# Editing an antibody against an archaeal DUF4364 protein

The target is a DUF4364 family protein, or possibly one domain of it, from a Candidatus Bathyarchaeota archaeon.

Target sequence: MKRRRSTLEIYIDILKKVSLGVGKPTNLMYKTNLSWLSLNRALRSLISQGLIIVVEKDGKRFYRITEDGRRVLEQLERAKKLLLA

The binder is an antibody Fv, made of heavy and light variable domains.

Starting sequences: VH: EVQLQESGPSLVKPSQTLSLTCSVTGDYVSFFYWSWIRKFPGNKLEYMGYIDFEGDTVYHPSLKSRISITRDTSKNQYYLQLNSVTTEDTATYYCARAPLNYWGQGTSVTVSS VL: DIVLTQSPATLSVTPGDSVSLSCRASQSIIKTLHWYQQKSHESPRLLIKYTNRSMSGIPSRFSGSGSGTDFTLSINSVETEDFGMYFCQQGYEVPFTFGGGTKLEIK

Co-folded model of the target and the binder:
């Protein structure tokens, strides 16, 4: 039985993947194992919070992590490590 | 505190290359997004482009054929190069850190024979 | 390009008046709209980011609202120090774009 991920777990996964250079929408969908609808809903929330930004270059669209996004990711990963220790 | 300061010539002749330096203190050019913005006579602002923490650049489409943004992480500086300038490139040039909450003082550049 | 249209181009007011500045985007930018103030001989100053998040040290008389394509900067009881240029900027998509500005001037 597959366990559904929480919204927070989804955000951490997206932020992590984008911070590692997975910025193309189709590749990000594949690497996060999200439907297109779920990915876009999460991305809109992350964009509105200033954690992810859209970059358009040569007619192609990418997602990139912002300064705030990197700081939030670091704090979330730090908290996760403390809870699992 | 983060501080940015532009430097470079105040007068450039048409067809020459405009070269500007942004010196950064209080933070590292190897992090964040570092931008160039210009303000034309008449109070129009144009976002020219940025260099990111990986050294990748994104430019305004109208400038793409003549603009270059580079950095030197050892000097904690980043640079604007604008080729083949005309009088229409006369503006005040600013360096800024995204999300554009830290700006330099601006440097006025006139393109004139 | 995402075009931002600011209106009015000029606002002439007396100190103590309350005003609203409009910024309209050519497409939805969700809430990624930022407001700047620029006084004569100064660099632009970020007032409000992401529609309604005031920067540290910005007087409470400044507030922002809106969503999608329509955004407003409100200044309750304008003070003499508030006169100058105001610009909106979309932070939705790089390359960023700015509005044409609204000049706030004394009547």
């Amino acid at each position: 039985m597959k366990r559904r991920r929480s919204t927070l777990e989804i955000y951490i996964d997206i932020l992590k993947k984008v911070s590692l250079g997975v910025g193309k929408p189709t590749n990000l969908m594949y690497k996060t194992n999200l439907s297109w609808l779920s990915l876009n809903r999460a991305l809109r929330s992350l964009i509105s919070q200033g954690l992810i930004i859209v970059v358009e270059k040569d007619g192609k669209r990418f997602y990139r992590i912002t300064e705030d996004g990197r700081r939030v990711l670091e704090q979330l990963e730090r908290a996760k490590k403390l809870l699992l220790a | 505190e983060v501080q940015l300061q532009e430097s470079g010539p105040s007068l450039v002749k048409p067809s020459q290359t405009l070269s500007l330096t942004c010196s950064v203190t209080g933070d590292y050019v190897s992090f964040f997004y570092w931008s160039w913005i210009r303000k034309f006579p008449g109070n129009k602002l144009e976002y020219m482009g940025y260099i990111d923490f990986e050294g990748d650049t994104v430019y305004h489409p109208s400038l793409k054929s003549r603009i270059s943004i580079t950095r030197d992480t050892s000097k904690n500086q980043y640079y604007l190069q604008l080729n083949s300038v005309t009088t229409e490139d006369t503006a005040t040039y600013y360096c800024a850190r995204a999300p554009l909450n830290y700006w330099g003082q601006g440097t006025s550049v006139t393109v004139s024979s | 390009d995402i075009v931002l249209t600011q209106s009015p181009a000029t606002l002439s007011v007396t100190p103590g008046d309350s005003v609203s500045l409009s910024c309209r985007a050519s497409q939805s930018i969700i809430k990624t709209l930022h407001w700047y103030q620029q006084k004569s001989h100064e660099s632009p100053r970020l007032l409000i980011k992401y529609t309604n998040r005031s920067m540290s040290g910005i007087p409470s008389r400044f507030s922002g609202s809106g969503s999608g394509t329509d955004f407003t900067l409100s200044i309750n009881s304008v003070e003499t120090e508030d006169f100058g240029m105001y610009f909106c900027q979309q932070g939705y998509e790089v390359p960023f774009t700015f509005g044409g500005g609204t000049k706030l001037e004394i009547k």

The target site spans helical residues (Arg44, Ile47, Ser48, Gln49, Glu67, Arg70), strand residues (Ile53 to Lys57, Arg61, Arg64, Ile65) and loop residues (Gly50, Asp58, Thr66). Antibody residues carry H: or L: for their chain and are numbered sequentially along it; unprefixed residues are the target's. All structures and binding changes here are computed predictions, not observations.

Each round edits the current lead, the best design so far.

## 1. L:p.Ile30Leu

L:Ile30, in CDR-L1, rests against Arg44. The leucine variant is predicted to bind the target better and becomes the current lead. Leucine keeps Arg44 and also reaches Ile47, probably because branching farther from the backbone lets it cover more of this nonpolar surface.

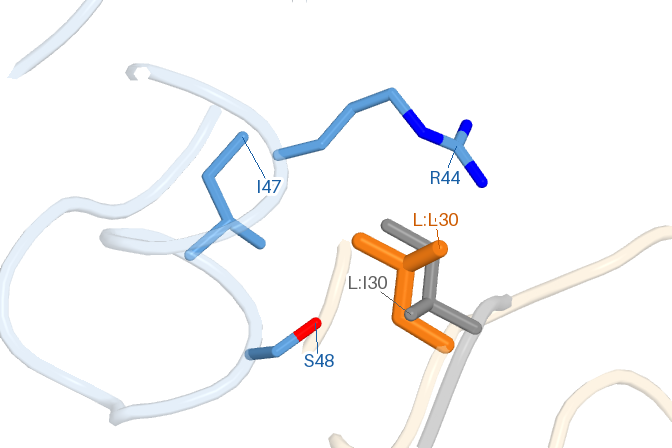
L:p.Ile30Leu beside Arg44, Ile47 and Ser48, with the old side chain gray, the new one orange and target residues blue. Throughout, dashed lines are the polar contacts of just the one model drawn; a bond that most other predictions lack is treated as absent in the text.

## 2. L:p.Gly91Ser

L:Gly91, in CDR-L3, only grazes Ile53. According to the prediction, the serine variant binds far worse than the current lead, and it is dropped. No reliable complex emerges. The loop may need glycine's small size or backbone freedom, though the contacts cannot tell us.

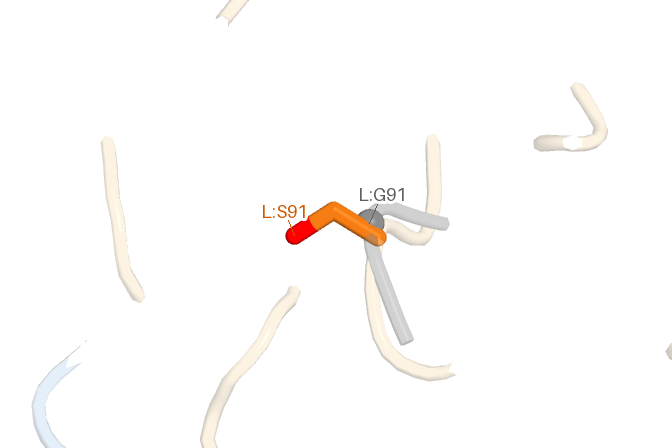
L:p.Gly91Ser, with no target residue near enough to draw.

## 3. H:p.Tyr33Leu and L:p.Glu93Asn

H:Tyr33, in CDR-H1, brushes Arg64 and Ile65. L:Glu93, in CDR-L3, lies against Val54 and the like-charged Glu56, and forms a salt bridge with Arg61. This variant is likely a far looser binder, so the current lead stays. Its placement on the target is uncertain, and losing either the ring or the salt bridge could be responsible.

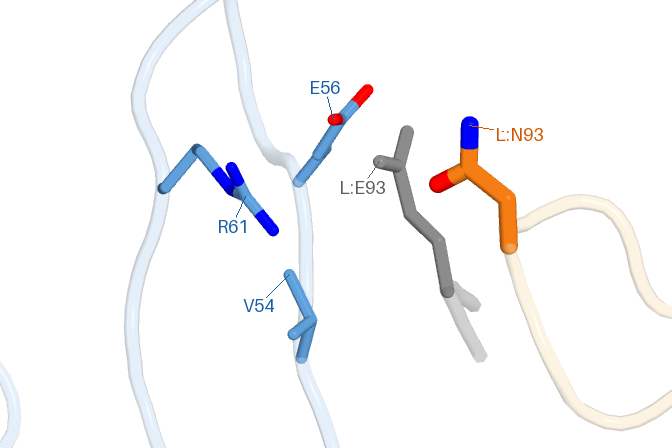
L:p.Glu93Asn with Val54, Glu56 and Arg61.

## 4. H:p.Phe32His

H:Phe32, in CDR-H1, leans on Glu67. The edit is about neutral for predicted affinity and is not kept. Histidine preserves the packing and adds a hydrogen bond to Glu67. That bond may only repay the cost of stripping water from the two polar groups.

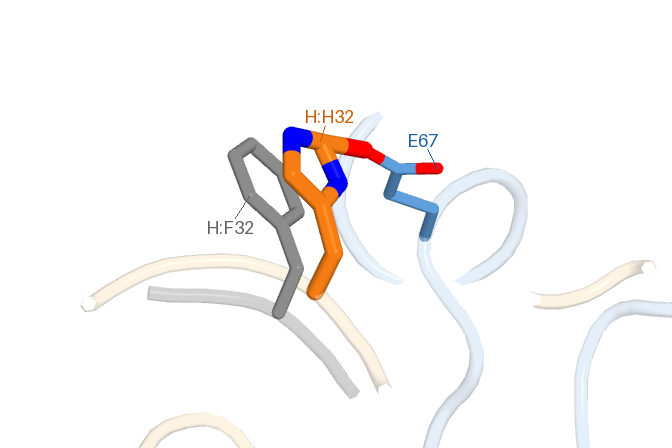
H:p.Phe32His next to Glu67.

## 5. H:p.Tyr50Thr

H:Tyr50, in CDR-H2, makes marginal contact with Val55. With threonine, the binder is expected to hold the target far less firmly, and the edit is rejected. The model finds no convincing binding arrangement. So faint a contact does not explain this; the ring may instead support neighbouring loops.

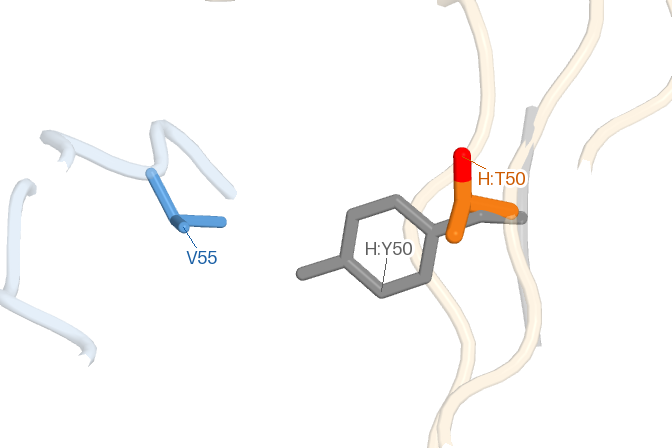
H:p.Tyr50Thr near Val55, overlaid on the earlier design's pose.

## 6. H:p.Tyr33Val

H:Tyr33, at the edge of Arg64 and Ile65, now changes alone. For modelled binding, valine is severely detrimental, and tyrosine stays. Again there is no dependable complex. Together with round 3, this suggests that a smaller aliphatic group cannot replace tyrosine, whose hydroxyl can hydrogen-bond to the Ile65 backbone, as in the starting design.

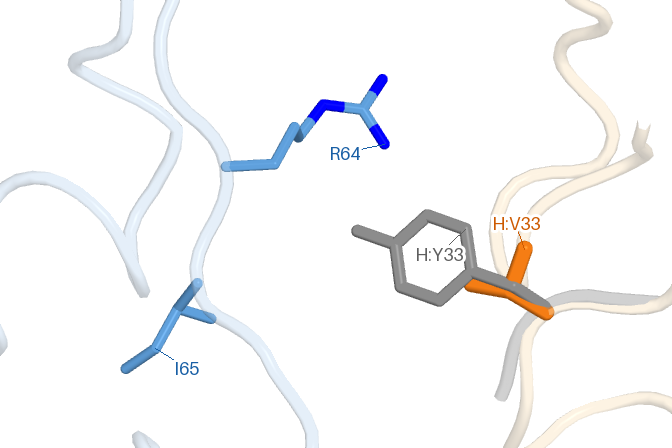
H:p.Tyr33Val near Arg64 and Ile65, overlaid on the earlier design's pose.

## 7. H:p.Phe32Lys and L:p.Lys31Leu

H:Phe32 sits against Glu67, while L:Lys31, in CDR-L1, just reaches Ser48. The variant is predicted to bind far worse and is discarded. It has no trustworthy pose to inspect. One edit removes a ring and the other a polar side chain, and their effects cannot be separated.

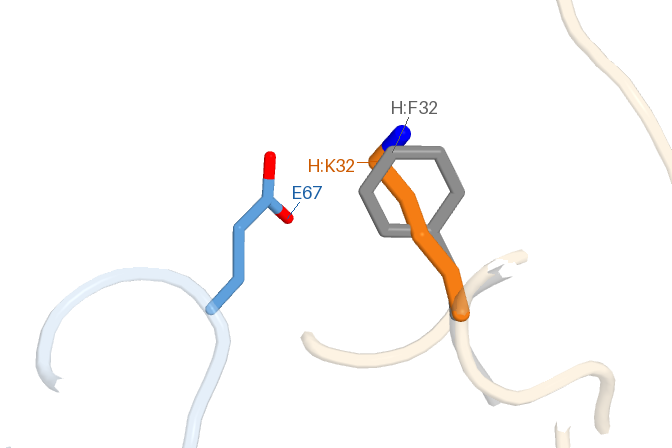
H:p.Phe32Lys near Glu67, overlaid on the earlier design's pose.

## 8. L:p.Arg53Phe

L:Arg53, in CDR-L2, hydrogen-bonds to the backbone of Gln49. The prediction puts the phenylalanine variant's binding far below that of the current lead, which stands. The complex is no longer well defined. Phenylalanine cannot donate a side-chain hydrogen bond, so it plausibly leaves the backbone at this helix end without a partner.

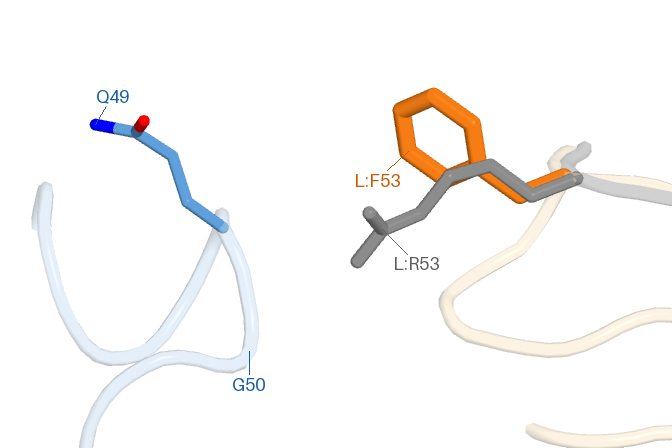
L:p.Arg53Phe near Gln49 and Gly50, overlaid on the earlier design's pose.

## 9. L:p.Leu30Ile and L:p.Val94Asn

L:Leu30 covers Arg44 and Ile47. L:Val94, in CDR-L3, packs against Ile53 and Val55 while its backbone hydrogen-bonds to those of Val54 and Glu56. The pair likely gives a much looser binder and is not adopted. No credible pose results. Since the starting design docks with L:Ile30, suspicion falls mainly on asparagine, a polar group facing a nonpolar strand surface.

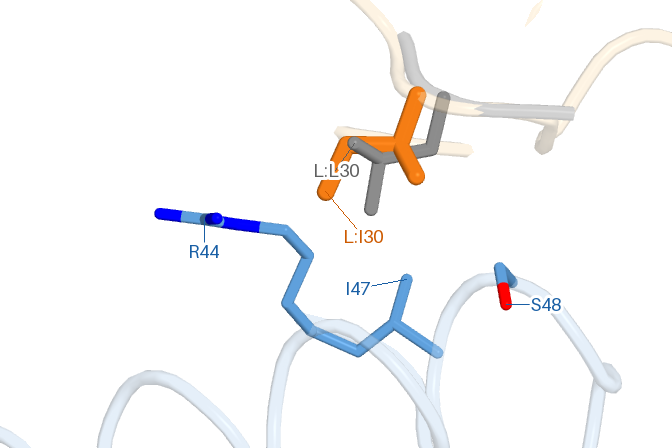
L:p.Leu30Ile with Arg44, Ile47 and Ser48.

## 10. H:p.Phe31Lys

H:Phe31, in CDR-H1, has no persistent target contact. The edit enhances predicted affinity and joins the current lead. Lysine makes no lasting contact either, so the contacts leave this gain unexplained.

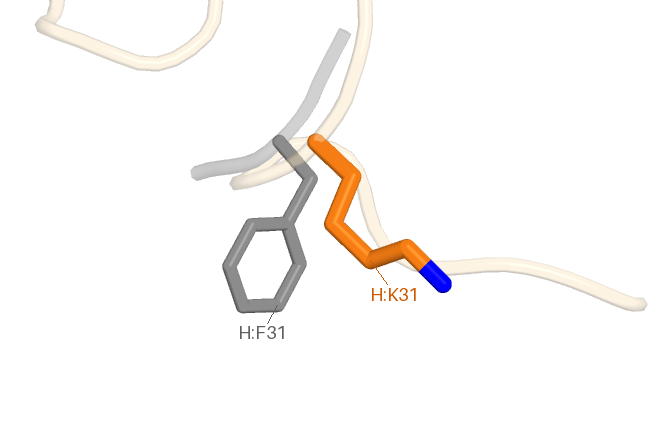
H:p.Phe31Lys, with no target residue within drawing range.

## 11. H:p.Phe53Ile and L:p.Tyr50Phe

H:Phe53, in CDR-H2, skims Arg64 and Arg70; L:Tyr50, in CDR-L2, rests on Gly50. With both edits, the binder is modelled to hold the target less firmly, and neither is kept.

H:Ile53 packs against Arg70, and L:Phe50 against Gln49 and Gly50. H:Tyr33 gains contact with Thr66 and Glu67 and a hydrogen bond to Arg70. However, the salt bridge from H:Arg97 to Glu67 disappears, as do the hydrogen bonds from H:Thr57 to Lys57 and from L:Arg53 to Gln49. These polar losses may outweigh the gains.

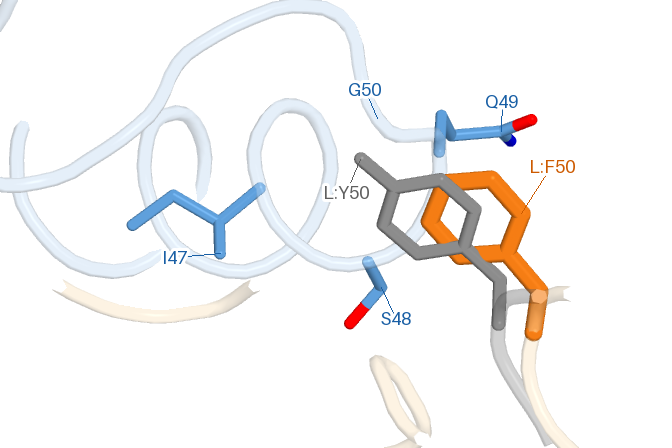
L:p.Tyr50Phe with Ile47, Ser48, Gln49 and Gly50.

## 12. L:p.Lys31Asn and L:p.Glu93Leu

L:Lys31 has only glancing contact with Ser48. L:Glu93 pairs with Arg61 but also lies against Val54 and the negative Glu56. For predicted binding the combination is beneficial, and it becomes the current lead.

L:Asn31 settles against Ser48 and hydrogen-bonds to its backbone. L:Leu93 spreads across Val54, Val55, Glu56 and Arg61, giving up the salt bridge but removing the like-charge clash. Either change could account for the gain. It comes despite lost contacts from L:Thr32 to Ile47, L:Val94 to Ile53 and L:Arg53 to Gln49.

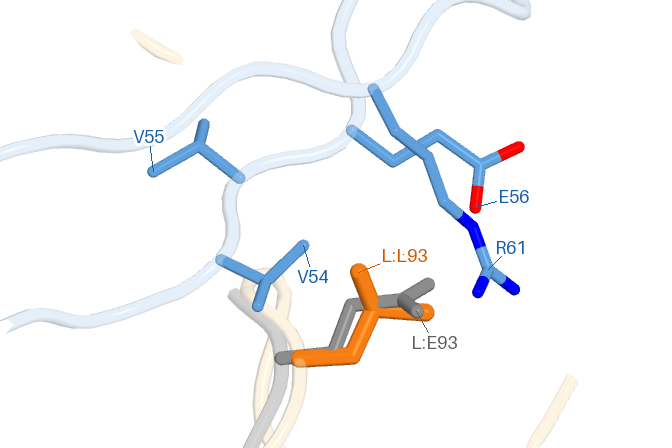
L:p.Glu93Leu with Val54, Val55, Glu56 and Arg61.

## 13. L:p.Pro95Ala

L:Pro95, in CDR-L3, lightly touches Glu56. The alanine variant is computed to bind worse, so proline remains. Alanine has no stable target contact, and the backbone hydrogen bond between L:Tyr92 and Val54 is lost. Proline's rigid ring probably holds the loop in register with the target strand.

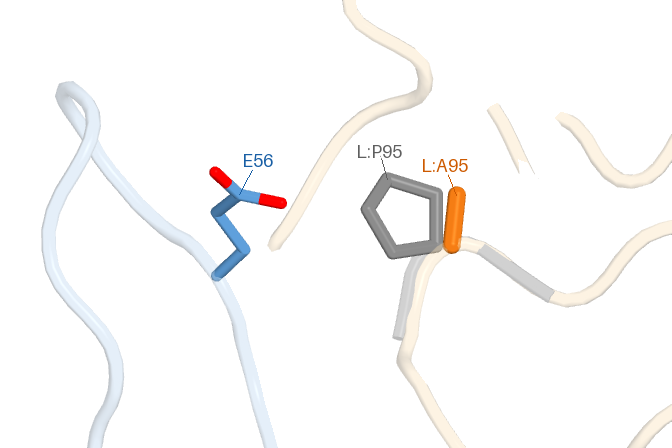
L:p.Pro95Ala near Glu56.

## 14. H:p.Ser30Thr

H:Ser30, in CDR-H1, makes no sustained target contact. According to the prediction, threonine leaves binding about the same, and the current lead is unchanged. It too stays clear of the target, which may explain the tolerance. H:Tyr33 picks up contact with Ile53 without evident benefit.

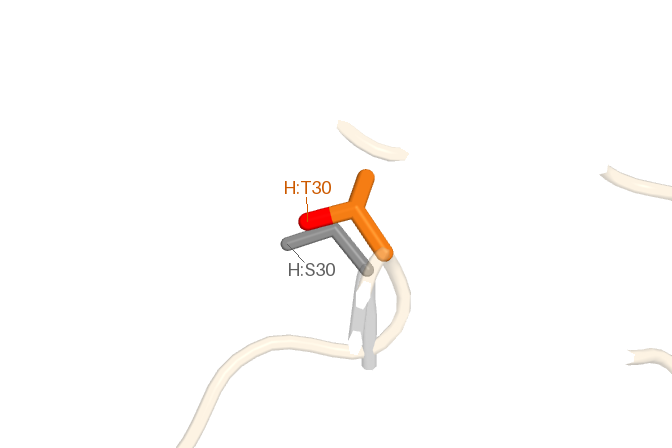
H:p.Ser30Thr, with no target residue close enough to show.

## 15. H:p.Phe32Arg and L:p.Leu93His

H:Phe32 contacts Glu67, and L:Leu93 spans Val54 to Glu56 and Arg61. This variant is likely a looser binder than the current lead and is set aside. H:Arg32 keeps the packing and adds a salt bridge to Glu67. L:His93 retains Val54 and hydrogen-bonds to Glu56, but loses Val55 and Arg61. The new polar bonds may not repay the lost coverage, though neither edit is tested alone.

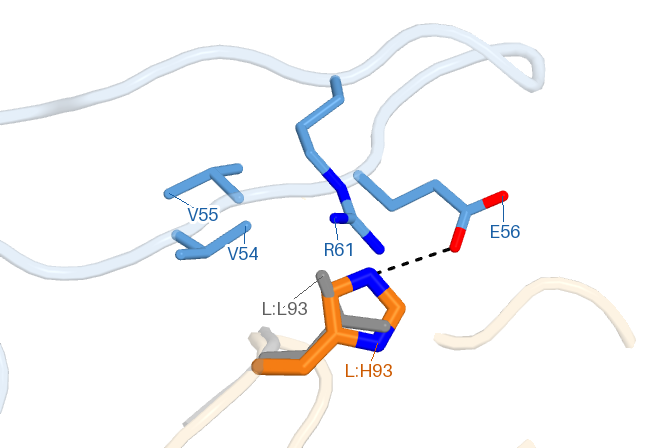
L:p.Leu93His with Val54, Val55, Glu56 and Arg61.

## 16. H:p.Phe32Tyr and H:p.Ala98Ser

H:Phe32 lies on Glu67, while H:Ala98, in CDR-H3, has no consistent target contact. The pair is roughly neutral for predicted affinity and is not carried forward. Tyrosine packs against Glu67 as before and serine stays off the target, so the interface seems little changed.

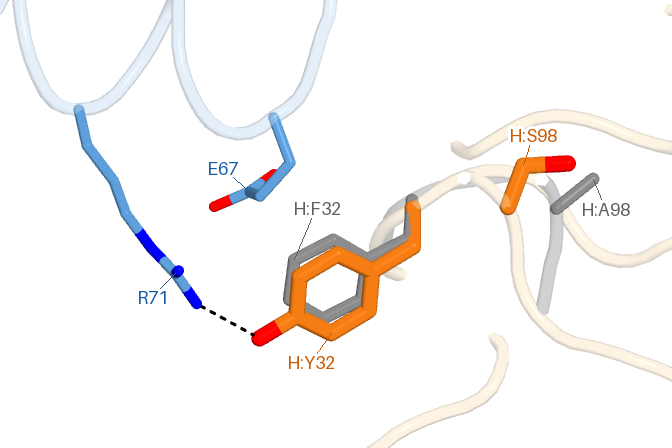
H:p.Phe32Tyr and H:p.Ala98Ser, shown with Glu67 and Arg71.

## What this target wants from a binder

The best design is the current lead from round 12, carrying L:p.Ile30Leu, H:p.Phe31Lys, L:p.Lys31Asn and L:p.Glu93Leu. It is predicted to bind far better than the start, with a confidently modelled interface.

Final sequences: VH: EVQLQESGPSLVKPSQTLSLTCSVTGDYVSKFYWSWIRKFPGNKLEYMGYIDFEGDTVYHPSLKSRISITRDTSKNQYYLQLNSVTTEDTATYYCARAPLNYWGQGTSVTVSS VL: DIVLTQSPATLSVTPGDSVSLSCRASQSILNTLHWYQQKSHESPRLLIKYTNRSMSGIPSRFSGSGSGTDFTLSINSVETEDFGMYFCQQGYLVPFTFGGGTKLEIK

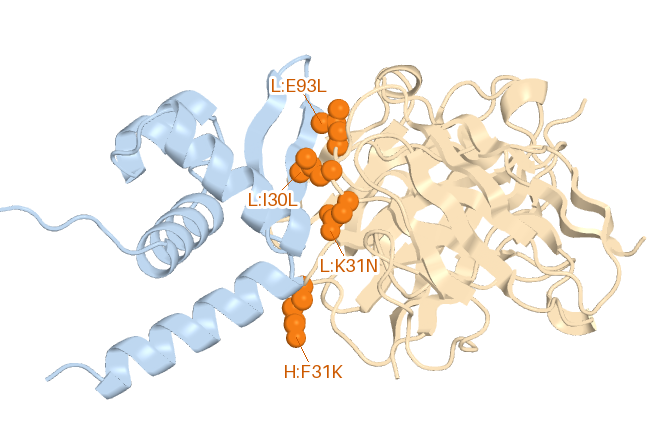
The final complex, with the target pale blue, the binder pale orange and side chains that differ from the start as orange spheres.

Along the target strand, the predictions favor a CDR-L3 that pairs backbone to backbone with Val54 and Glu56 through L:Tyr92 and L:Val94. They favor nonpolar side chains at L:93 and L:94, with L:Gly91 and L:Pro95 retained, probably for loop shape.

At the helix, they favor leucine at L:30 over Arg44 and Ile47, and hydrogen-bond donors, L:Asn31 and L:Arg53, facing the Ser48 backbone. The evidence for L:Asn31 and L:Leu93 is joint.

On the heavy chain, they favor tyrosine at H:33 and H:50 and, for unclear reasons, lysine at H:31. Any of the rings tried at H:32 appears to suit Glu67. Salt bridges from H:Asp52 and H:Glu54 to Arg64, and from H:Lys64 to Asp58, are present in the final design but were never tested by an edit.

The predictions argue against shrinking those tyrosines, putting phenylalanine at L:53 or disturbing the residues that seem to shape CDR-L3. Both variants with lysine or arginine at H:32 also fare worse, though each carries another edit. A new hydrogen bond or salt bridge does not guarantee better predicted binding, and a residue with little target contact is not necessarily free to change.